# Side-chain preferences of a minibinder against a cupin domain

A binder at this site had to cover exposed nonpolar side chains on β-strands while accommodating the hydroxyls, charges and backbone groups around them. Burying the former is generally favorable, whereas taking water away from the latter costs energy unless they find new partners. The target was a cupin type-2 domain-containing protein from Actinomycetes, possibly represented here by a single domain, and the binder was 74 residues long.

Target sequence: MSKHTVQESVVSLGLNEELPIVEGSTTSRTLLDNPLLRVVMFTFDTGQLLTTHSSPRAVVVTILEGQMEFVLDGEPHLMDAGDVLYMAPDAPHALTAKSPCRMQLVMVDPQQ

Starting binder sequence: QSLLGFVYNSLQLIKKRNPDVEVSLDPKPGDPKAYVTLPSGEERVLPLNKYSDDSVKSADGFLEIEDKLEELLN

Predicted starting complex, target first:
Amino acid sequence: MSKHTVQESVVSLGLNEELPIVEGSTTSRTLLDNPLLRVVMFTFDTGQLLTTHSSPRAVVVTILEGQMEFVLDGEPHLMDAGDVLYMAPDAPHALTAKSPCRMQLVMVDPQQ
Amino acid sequence: QSLLGFVYNSLQLIKKRNPDVEVSLDPKPGDPKAYVTLPSGEERVLPLNKYSDDSVKSADGFLEIEDKLEELLN
Repeated sequence: MSKHTVQESVVSLGLNEELPIVEGSTTSRTLLDNPLLRVVMFTFDTGQLLTTHSSPRAVVVTILEGQMEFVLDGEPHLMDAGDVLYMAPDAPHALTAKSPCRMQLVMVDPQQ
Repeated sequence: QSLLGFVYNSLQLIKKRNPDVEVSLDPKPGDPKAYVTLPSGEERVLPLNKYSDDSVKSADGFLEIEDKLEELLN
């Protein structure tokens, strides 16, 4: 798949139906990937988790549906739909879905 | 979440977006592979043996595998 250019606008509709939360699973789909940023949608069924890790990118996380326990820099945060979290580059984090969840990431490489 | 579970679900999403494509996952221990068959009949393969369950611990890991799977359509 070709990456988008910065000048190319993208609209993604119907994502709740196109990207259903899958029983017992985590899924992801890139919605936009251009030189400025990448936008990703994740779904998690209850109990799905990512263990402690870090990323060199700056990441804005928005919870669109459900309840997520997000541990950032060792501090737990219980996030509900509508909540937003910013992960600084290299910040250690982990997460556990406390219910079926949809989570959007906007990821930016700070070296641009 | 396991590597093979993620790949299986990713292939199903690819099939949903590309109904003329066929997808399959060979979970053979030591040599797992993802397959995409294009409408032309051409079969494309992504070997998964360089990945592990550790590859699906972070967004960057998920994105790398997603990108490789999508490249099979090109």

All structures and changes in binding described here were computational predictions, not experimental observations. Each mutant was made from, and compared with, the best design up to that point, called the incumbent.

## 1. Leucine 63 to alanine

Mutating leucine 63 to alanine in the binder's third helix was predicted to be deleterious, and the starting design remained the incumbent. Leu63 had rested against the target's Arg38, Val40 and Met107. The mutant could not be placed reliably on the target, so its contacts were unknown, although a methyl group would plausibly cover too little of that patch.

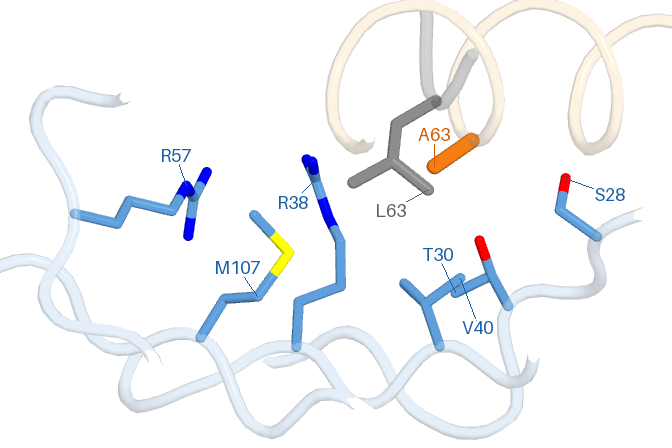
Leucine 63 to alanine, with the old side chain in gray, the new one in orange and target residues, including Arg38, Val40 and Met107, in blue. These views use one predicted model apiece and draw its polar contacts as dashes; only those that persist from model to model count as bonds in the text.

## 2. Alanine 59 to isoleucine

Changing alanine 59 to isoleucine, also in helix 3, gave a mutant that scored far above the incumbent and replaced it. Alanine had reached only the target's Phe42, while isoleucine also met Leu105 and Met107, and its backbone hydrogen-bonded to His53. Nearby, binder Lys57 gained a backbone-to-backbone hydrogen bond with target Thr51. The larger side chain probably filled a hydrophobic space and helped seat the neighboring main chain.

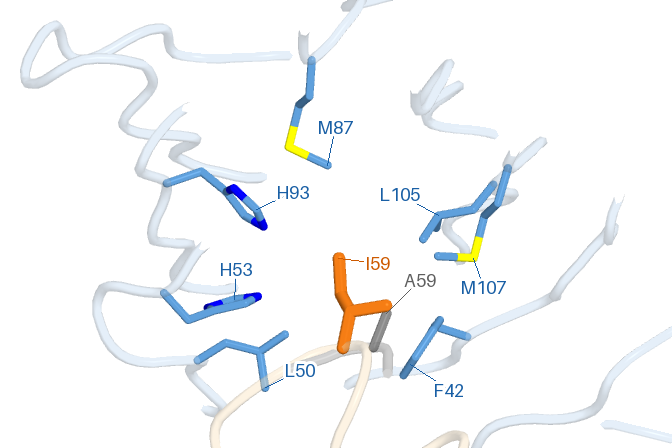
Alanine 59 to isoleucine, with target Phe42, His53, Leu105 and Met107.

## 3. Leucine 63 to glutamate

The mutation of leucine 63 to glutamate scored below the incumbent and was dropped. Glutamate stayed against the target's Arg38 and formed salt bridges with it and with target Arg57, but gave up Val40 and Met107. Taken with the alanine result, this suggested that the position needed nonpolar bulk, for which charge pairing was an inadequate substitute.

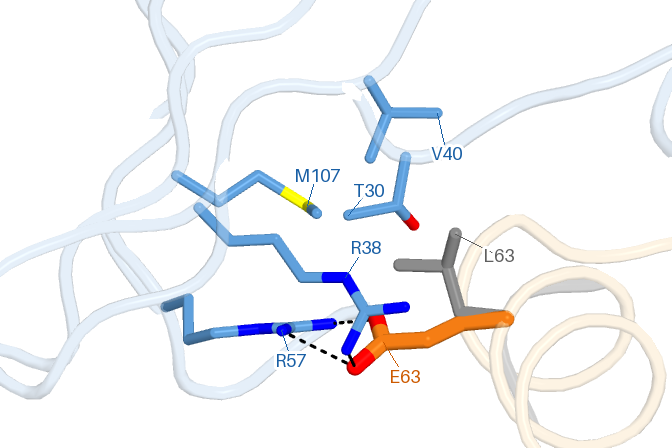
Leucine 63 to glutamate, with target Arg38, Val40, Arg57 and Met107.

## 4. Lysine 16 to asparagine

In helix 1, lysine 16 to asparagine was predicted to be neutral, so lysine stayed. It had hydrogen-bonded to the backbone of target Glu17 and lain against Glu18, whereas the shorter asparagine made no lasting contact. Those interactions apparently contributed little, perhaps because restraining a flexible, well-hydrated lysine costs about as much as it returns.

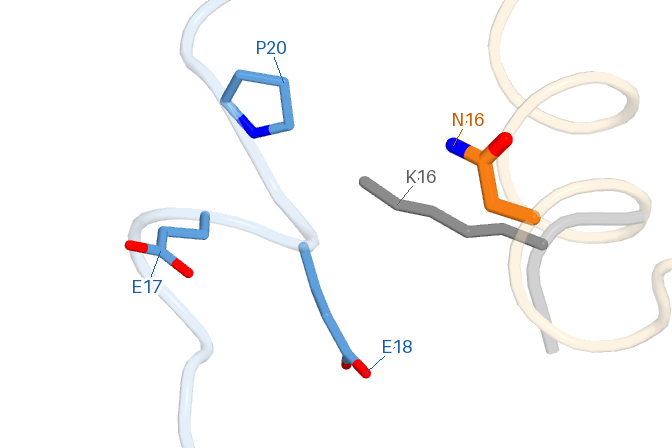
Lysine 16 to asparagine, with target Glu17, Glu18 and Pro20.

## 5. Asparagine 74 to phenylalanine

At the binder's C-terminus, asparagine 74 to phenylalanine scored about level with the incumbent and was not kept. Asparagine had only grazed the target's Met1, and phenylalanine found no consistent partner. A hydrophobic ring presumably offered nothing without a surface to bury itself against.

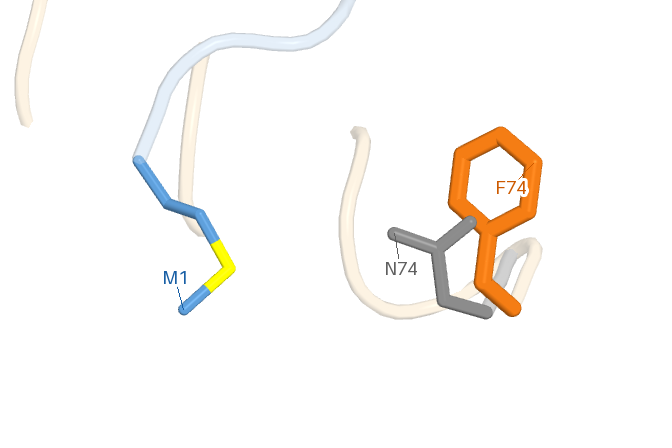
Asparagine 74 to phenylalanine, with target Met1.

## 6. Phenylalanine 62 to leucine

Phenylalanine 62 to leucine, in helix 3, was predicted to be beneficial and was carried forward alongside Ile59. The ring had touched the target's Thr26, Phe42 and Leu50. Leucine retained the two hydrophobic partners and let go of Thr26, while binder Ile59 gained packing against target His53. The smaller side chain may have allowed this part of the helix to fit more comfortably.

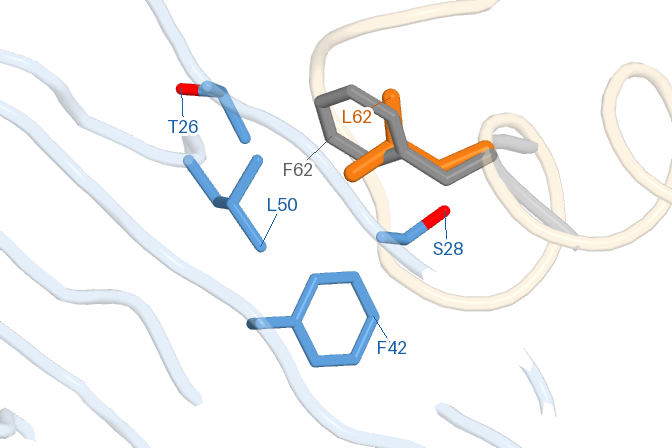
Phenylalanine 62 to leucine, with target Thr26, Phe42 and Leu50.

## 7. Asparagine 9 to tyrosine

The prediction for asparagine 9 to tyrosine in helix 1 was neutral, leaving the incumbent in place. A hydrogen bond to target Ser25 gave way to packing against Val22 and Ser25, and binder Leu63 picked up target Phe42. The polar and aromatic ways of meeting this target loop seemed roughly equivalent.

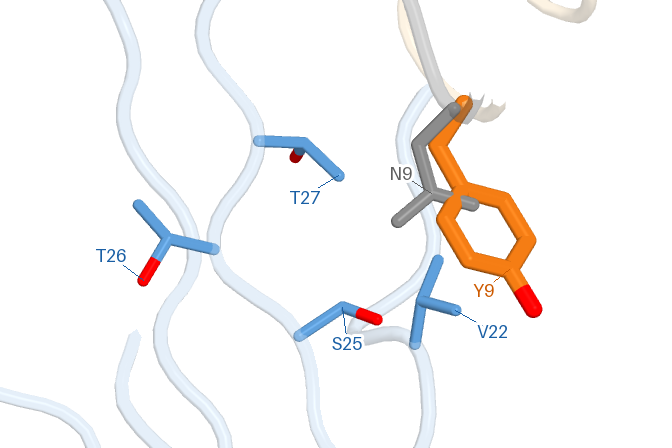
Asparagine 9 to tyrosine, with target Val22, Ser25, Thr26 and Thr27.

## 8. Aspartate 67 to glutamine

With aspartate 67 changed to glutamine in helix 3, the mutant scored below the incumbent and was set aside. The salt bridge to target Arg38 became an ordinary hydrogen bond, and binder Glu66 lost its bond to target Ser28. Glutamine did remove a negative charge near target Asp33, and binder Leu63 reached target Phe42, but these gains apparently did not make up for the weakened polar network.

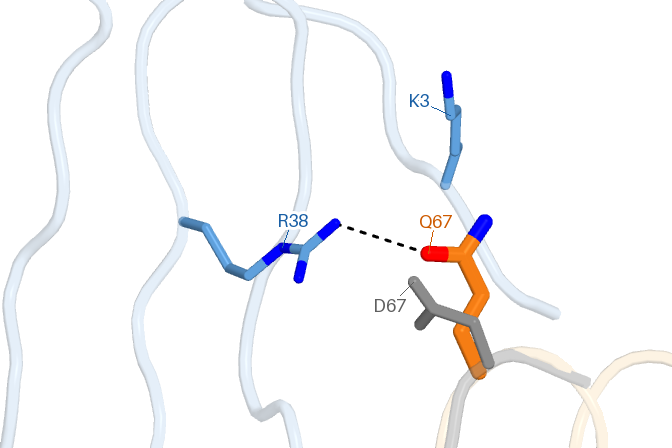
Aspartate 67 to glutamine, with target Lys3 and Arg38.

## 9. Asparagine 74 to glutamine

Lengthening asparagine 74 to glutamine was predicted to be neutral, and the incumbent stood. Neither amide engaged the target in a sustained way. As with phenylalanine, the result fitted a terminus lying outside the working interface.

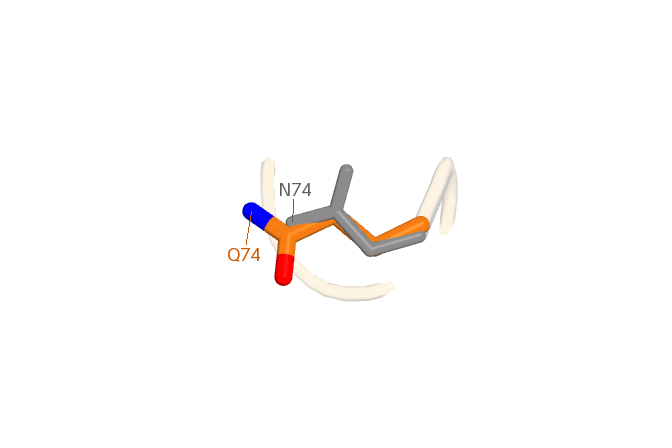
Asparagine 74 to glutamine, with no target residue near enough to be drawn.

## 10. Isoleucine 59 to serine

Isoleucine 59 to serine was predicted to be strongly deleterious, so isoleucine was retained. Serine kept the backbone hydrogen bond to target His53 and touched Phe42, but lost the packing against His53, Leu105 and Met107. Binder Asp60 also lost its hydrogen bond to target Ser55, although binder Leu63 gained contact with Phe42. Because the backbone bond survived, the value of Ile59 most likely lay in its hydrophobic bulk, which a small polar residue could not supply.

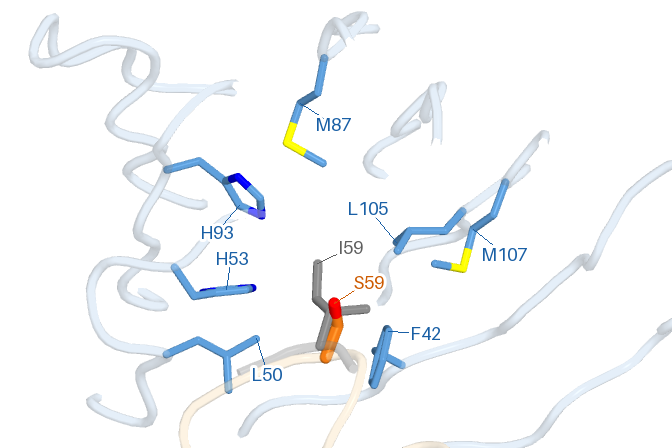
Isoleucine 59 to serine, with target Phe42, His53, Leu105 and Met107.

## 11. Lysine 57 to isoleucine

In the binder's second helix, lysine 57 to isoleucine scored below the incumbent and was discarded. The main-chain hydrogen bond with target Thr51 persisted, but packing against that residue disappeared, as did the packing of binder Ile59 against target His53. Isoleucine branches at its β-carbon, close to the backbone, and may have disturbed the way this segment presented Ile59.

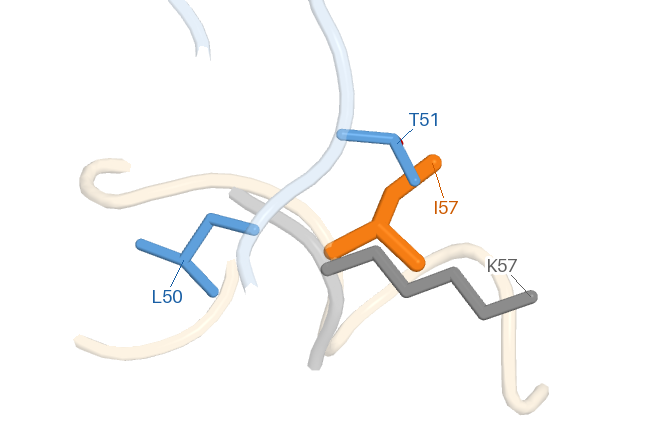
Lysine 57 to isoleucine, with target Leu50 and Thr51.

## 12. Lysine 57 to leucine

Mutating lysine 57 to leucine was predicted to be neutral and did not change the incumbent. Leucine likewise kept the backbone bond to target Thr51 without packing against it. Here, however, binder Ile59 held its contacts, and Leu63 added target Phe42. The comparison suggested that isoleucine's shape, more than the lost Thr51 packing, had caused the previous decline.

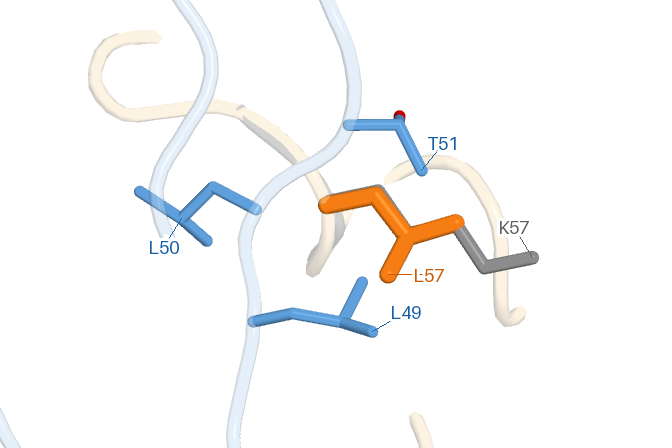
Lysine 57 to leucine, with target Leu49, Leu50 and Thr51.

## 13. Phenylalanine 6 to histidine

Phenylalanine 6 to histidine, in helix 1, scored on a par with the incumbent and was not adopted. Packing against target Thr27 and Ser28 was exchanged for a hydrogen bond to the Thr26 backbone. Elsewhere, binder Leu13 traded target Leu19 for Thr27, binder Lys16 stopped leaning on target Glu18, and binder Glu70 met target Met1. These gains and losses appeared to cancel, with either ring acceptable beside this polar strand.

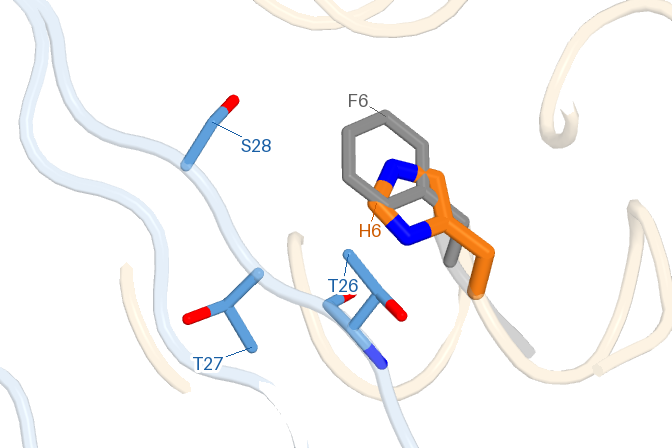
Phenylalanine 6 to histidine, with target Thr26, Thr27 and Ser28.

## 14. Lysine 57 to methionine

A neutral effect was predicted for lysine 57 to methionine, and lysine again stayed. Methionine preserved both the packing and the backbone bond with target Thr51 and extended to Leu49. Binder Glu70 gained a hydrogen bond to the backbone of target Met1, while binder Lys16 lost its packing with target Glu18. The extra nonpolar contact brought no evident advantage.

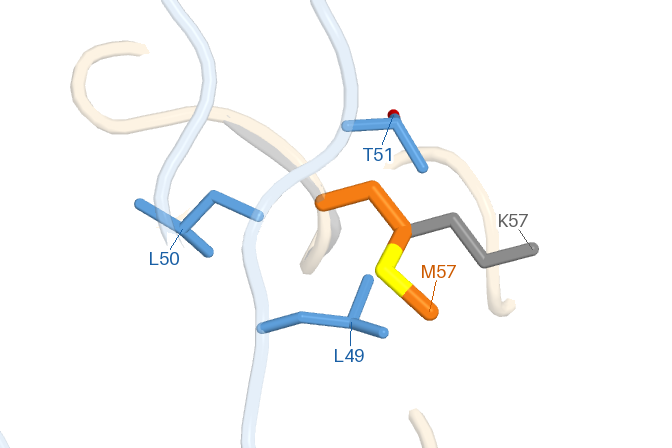
Lysine 57 to methionine, with target Leu49, Leu50 and Thr51.

## 15. Serine 10 to glutamine

Serine 10 to glutamine, in helix 1, scored above the incumbent and was carried forward with Ile59 and Leu62. Serine had made no persistent contact, whereas glutamine hydrogen-bonded to the backbone of target Ser28. Binder Leu13 and Leu63 also gained packing against target Thr27 and Phe42, respectively. The longer side chain probably spanned a gap that serine could not, giving a backbone group on the strand an amide partner.

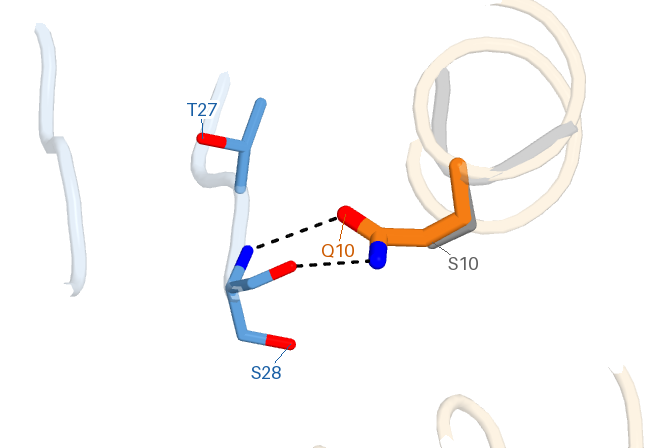
Serine 10 to glutamine, with target Thr27 and Ser28.

## 16. Glutamate 66 to histidine

Changing glutamate 66 to histidine in helix 3 produced a mutant that scored far below the incumbent and was rejected. Glutamate had hydrogen-bonded to target Ser28 and to both the side chain and backbone of Thr30, while lying against Arg29 and Thr30. Histidine kept only the backbone bond and packing at Thr30. Its ring presumably could not imitate a carboxylate, which can accept hydrogen bonds from several directions at once.

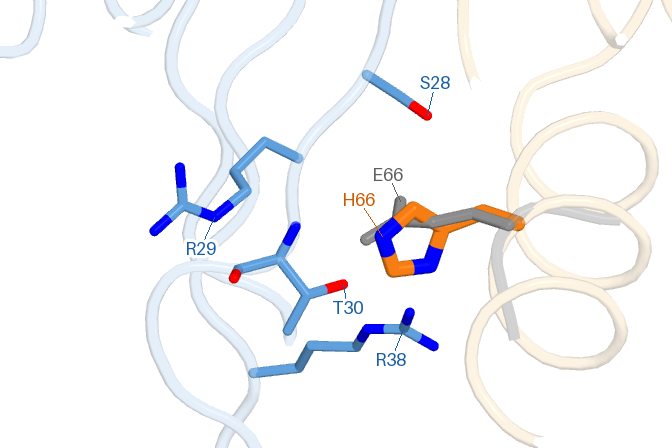
Glutamate 66 to histidine, with target Ser28, Arg29 and Thr30.

## 17. Lysine 57 to serine

Shortening lysine 57 to serine was predicted to be neutral, and the incumbent was unchanged. Serine maintained the existing contacts with target Thr51 and added further hydrogen bonds to it, which may merely have replaced bonds to water. Since lysine, leucine, methionine and serine fared alike, this position seemed to act mainly through its backbone.

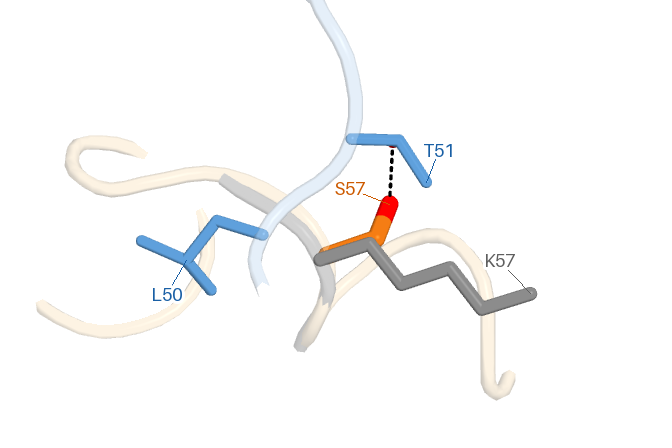
Lysine 57 to serine, with target Leu50 and Thr51.

## 18. Glutamate 66 to lysine

The charge reversal of glutamate 66 to lysine was predicted to be highly deleterious and was not retained. Lysine lay along target Ser28 and Arg29 and still hydrogen-bonded to Thr30, but the bonds to Ser28 and the Thr30 backbone were gone. It also brought a positive charge close to target Arg38. Repulsion probably compounded the loss of a hydrogen-bond acceptor.

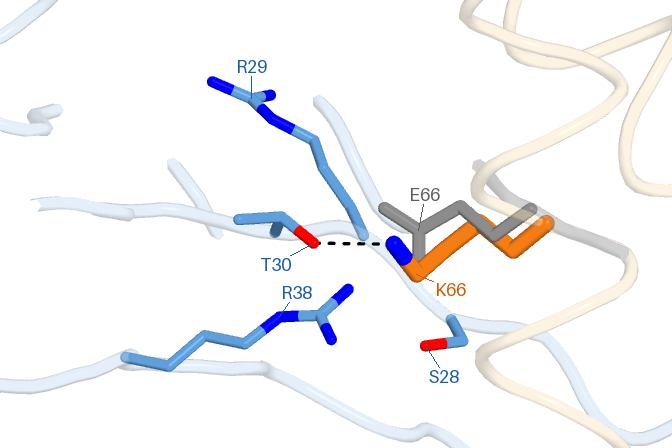
Glutamate 66 to lysine, with target Ser28, Arg29, Thr30 and Arg38.

## 19. Glutamate 66 to aspartate

Glutamate 66 to aspartate scored below the incumbent, so glutamate remained. Shorter by one methylene, aspartate only brushed target Ser28, Arg29 and Thr30 and no longer made the hydrogen bonds. Binder Leu13 and Lys16 also lost their packing against target Leu19 and Glu18, respectively. The penalty was milder than with histidine or lysine, suggesting that negative charge helped but that reach was needed too.

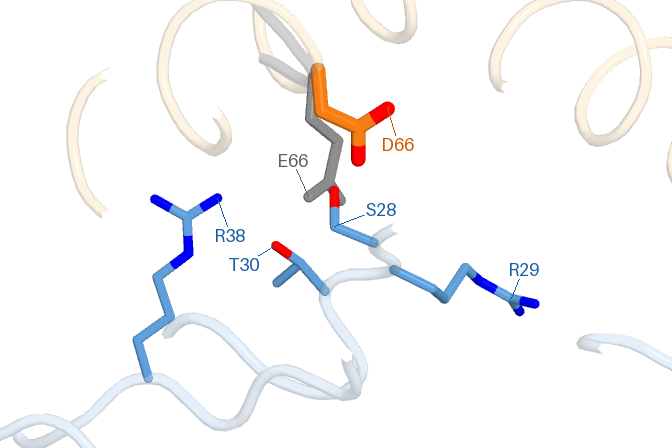
Glutamate 66 to aspartate, with target Ser28, Arg29 and Thr30.

## The resulting design

The best design overall was mutant 15, which combined alanine 59 to isoleucine, phenylalanine 62 to leucine and serine 10 to glutamine. It scored far above the starting design, and its interface was predicted with confidence.

Final binder sequence: QSLLGFVYNQLQLIKKRNPDVEVSLDPKPGDPKAYVTLPSGEERVLPLNKYSDDSVKSIDGLLEIEDKLEELLN

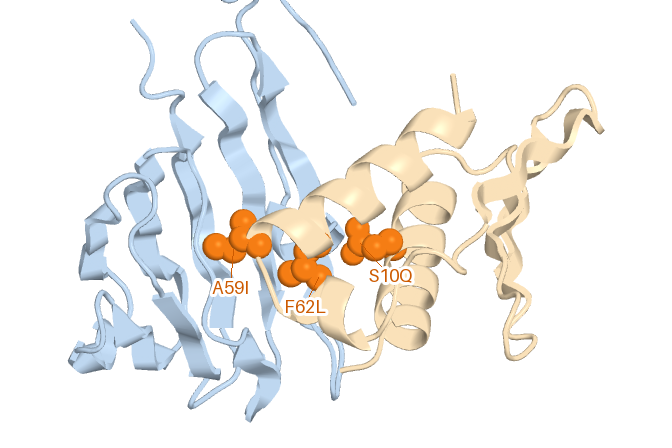
The whole final complex, with the target in pale blue, the binder in pale orange and the side chains that differ from the start as orange spheres.

## What the predictions favored

The modelled interface relied chiefly on the binder's third helix, where well-fitted aliphatic side chains were favored. Isoleucine at 59 covered target Phe42, His53, Leu105 and Met107. Leucine at 62 suited target Phe42 and Leu50 better than phenylalanine did, and leucine at 63 covered the patch around target Val40 and Met107.

Beside this core, the predictions favored polar groups of the appropriate length and charge. These were glutamate at 66 for target Ser28 and Thr30, aspartate at 67 for target Arg38 and, from helix 1, glutamine at 10 for the backbone of target Ser28. Binder position 57 paired its backbone with target Thr51 and accepted varied side chains, while positions 6, 9, 16 and 74 were indifferent to the few substitutions tried.

The predictions argued most strongly against a small residue at 59 and against histidine or lysine at 66. They also disfavored shortening Glu66 to aspartate, shrinking Leu63 or making it acidic, replacing Asp67 with glutamine, and placing β-branched isoleucine at 57.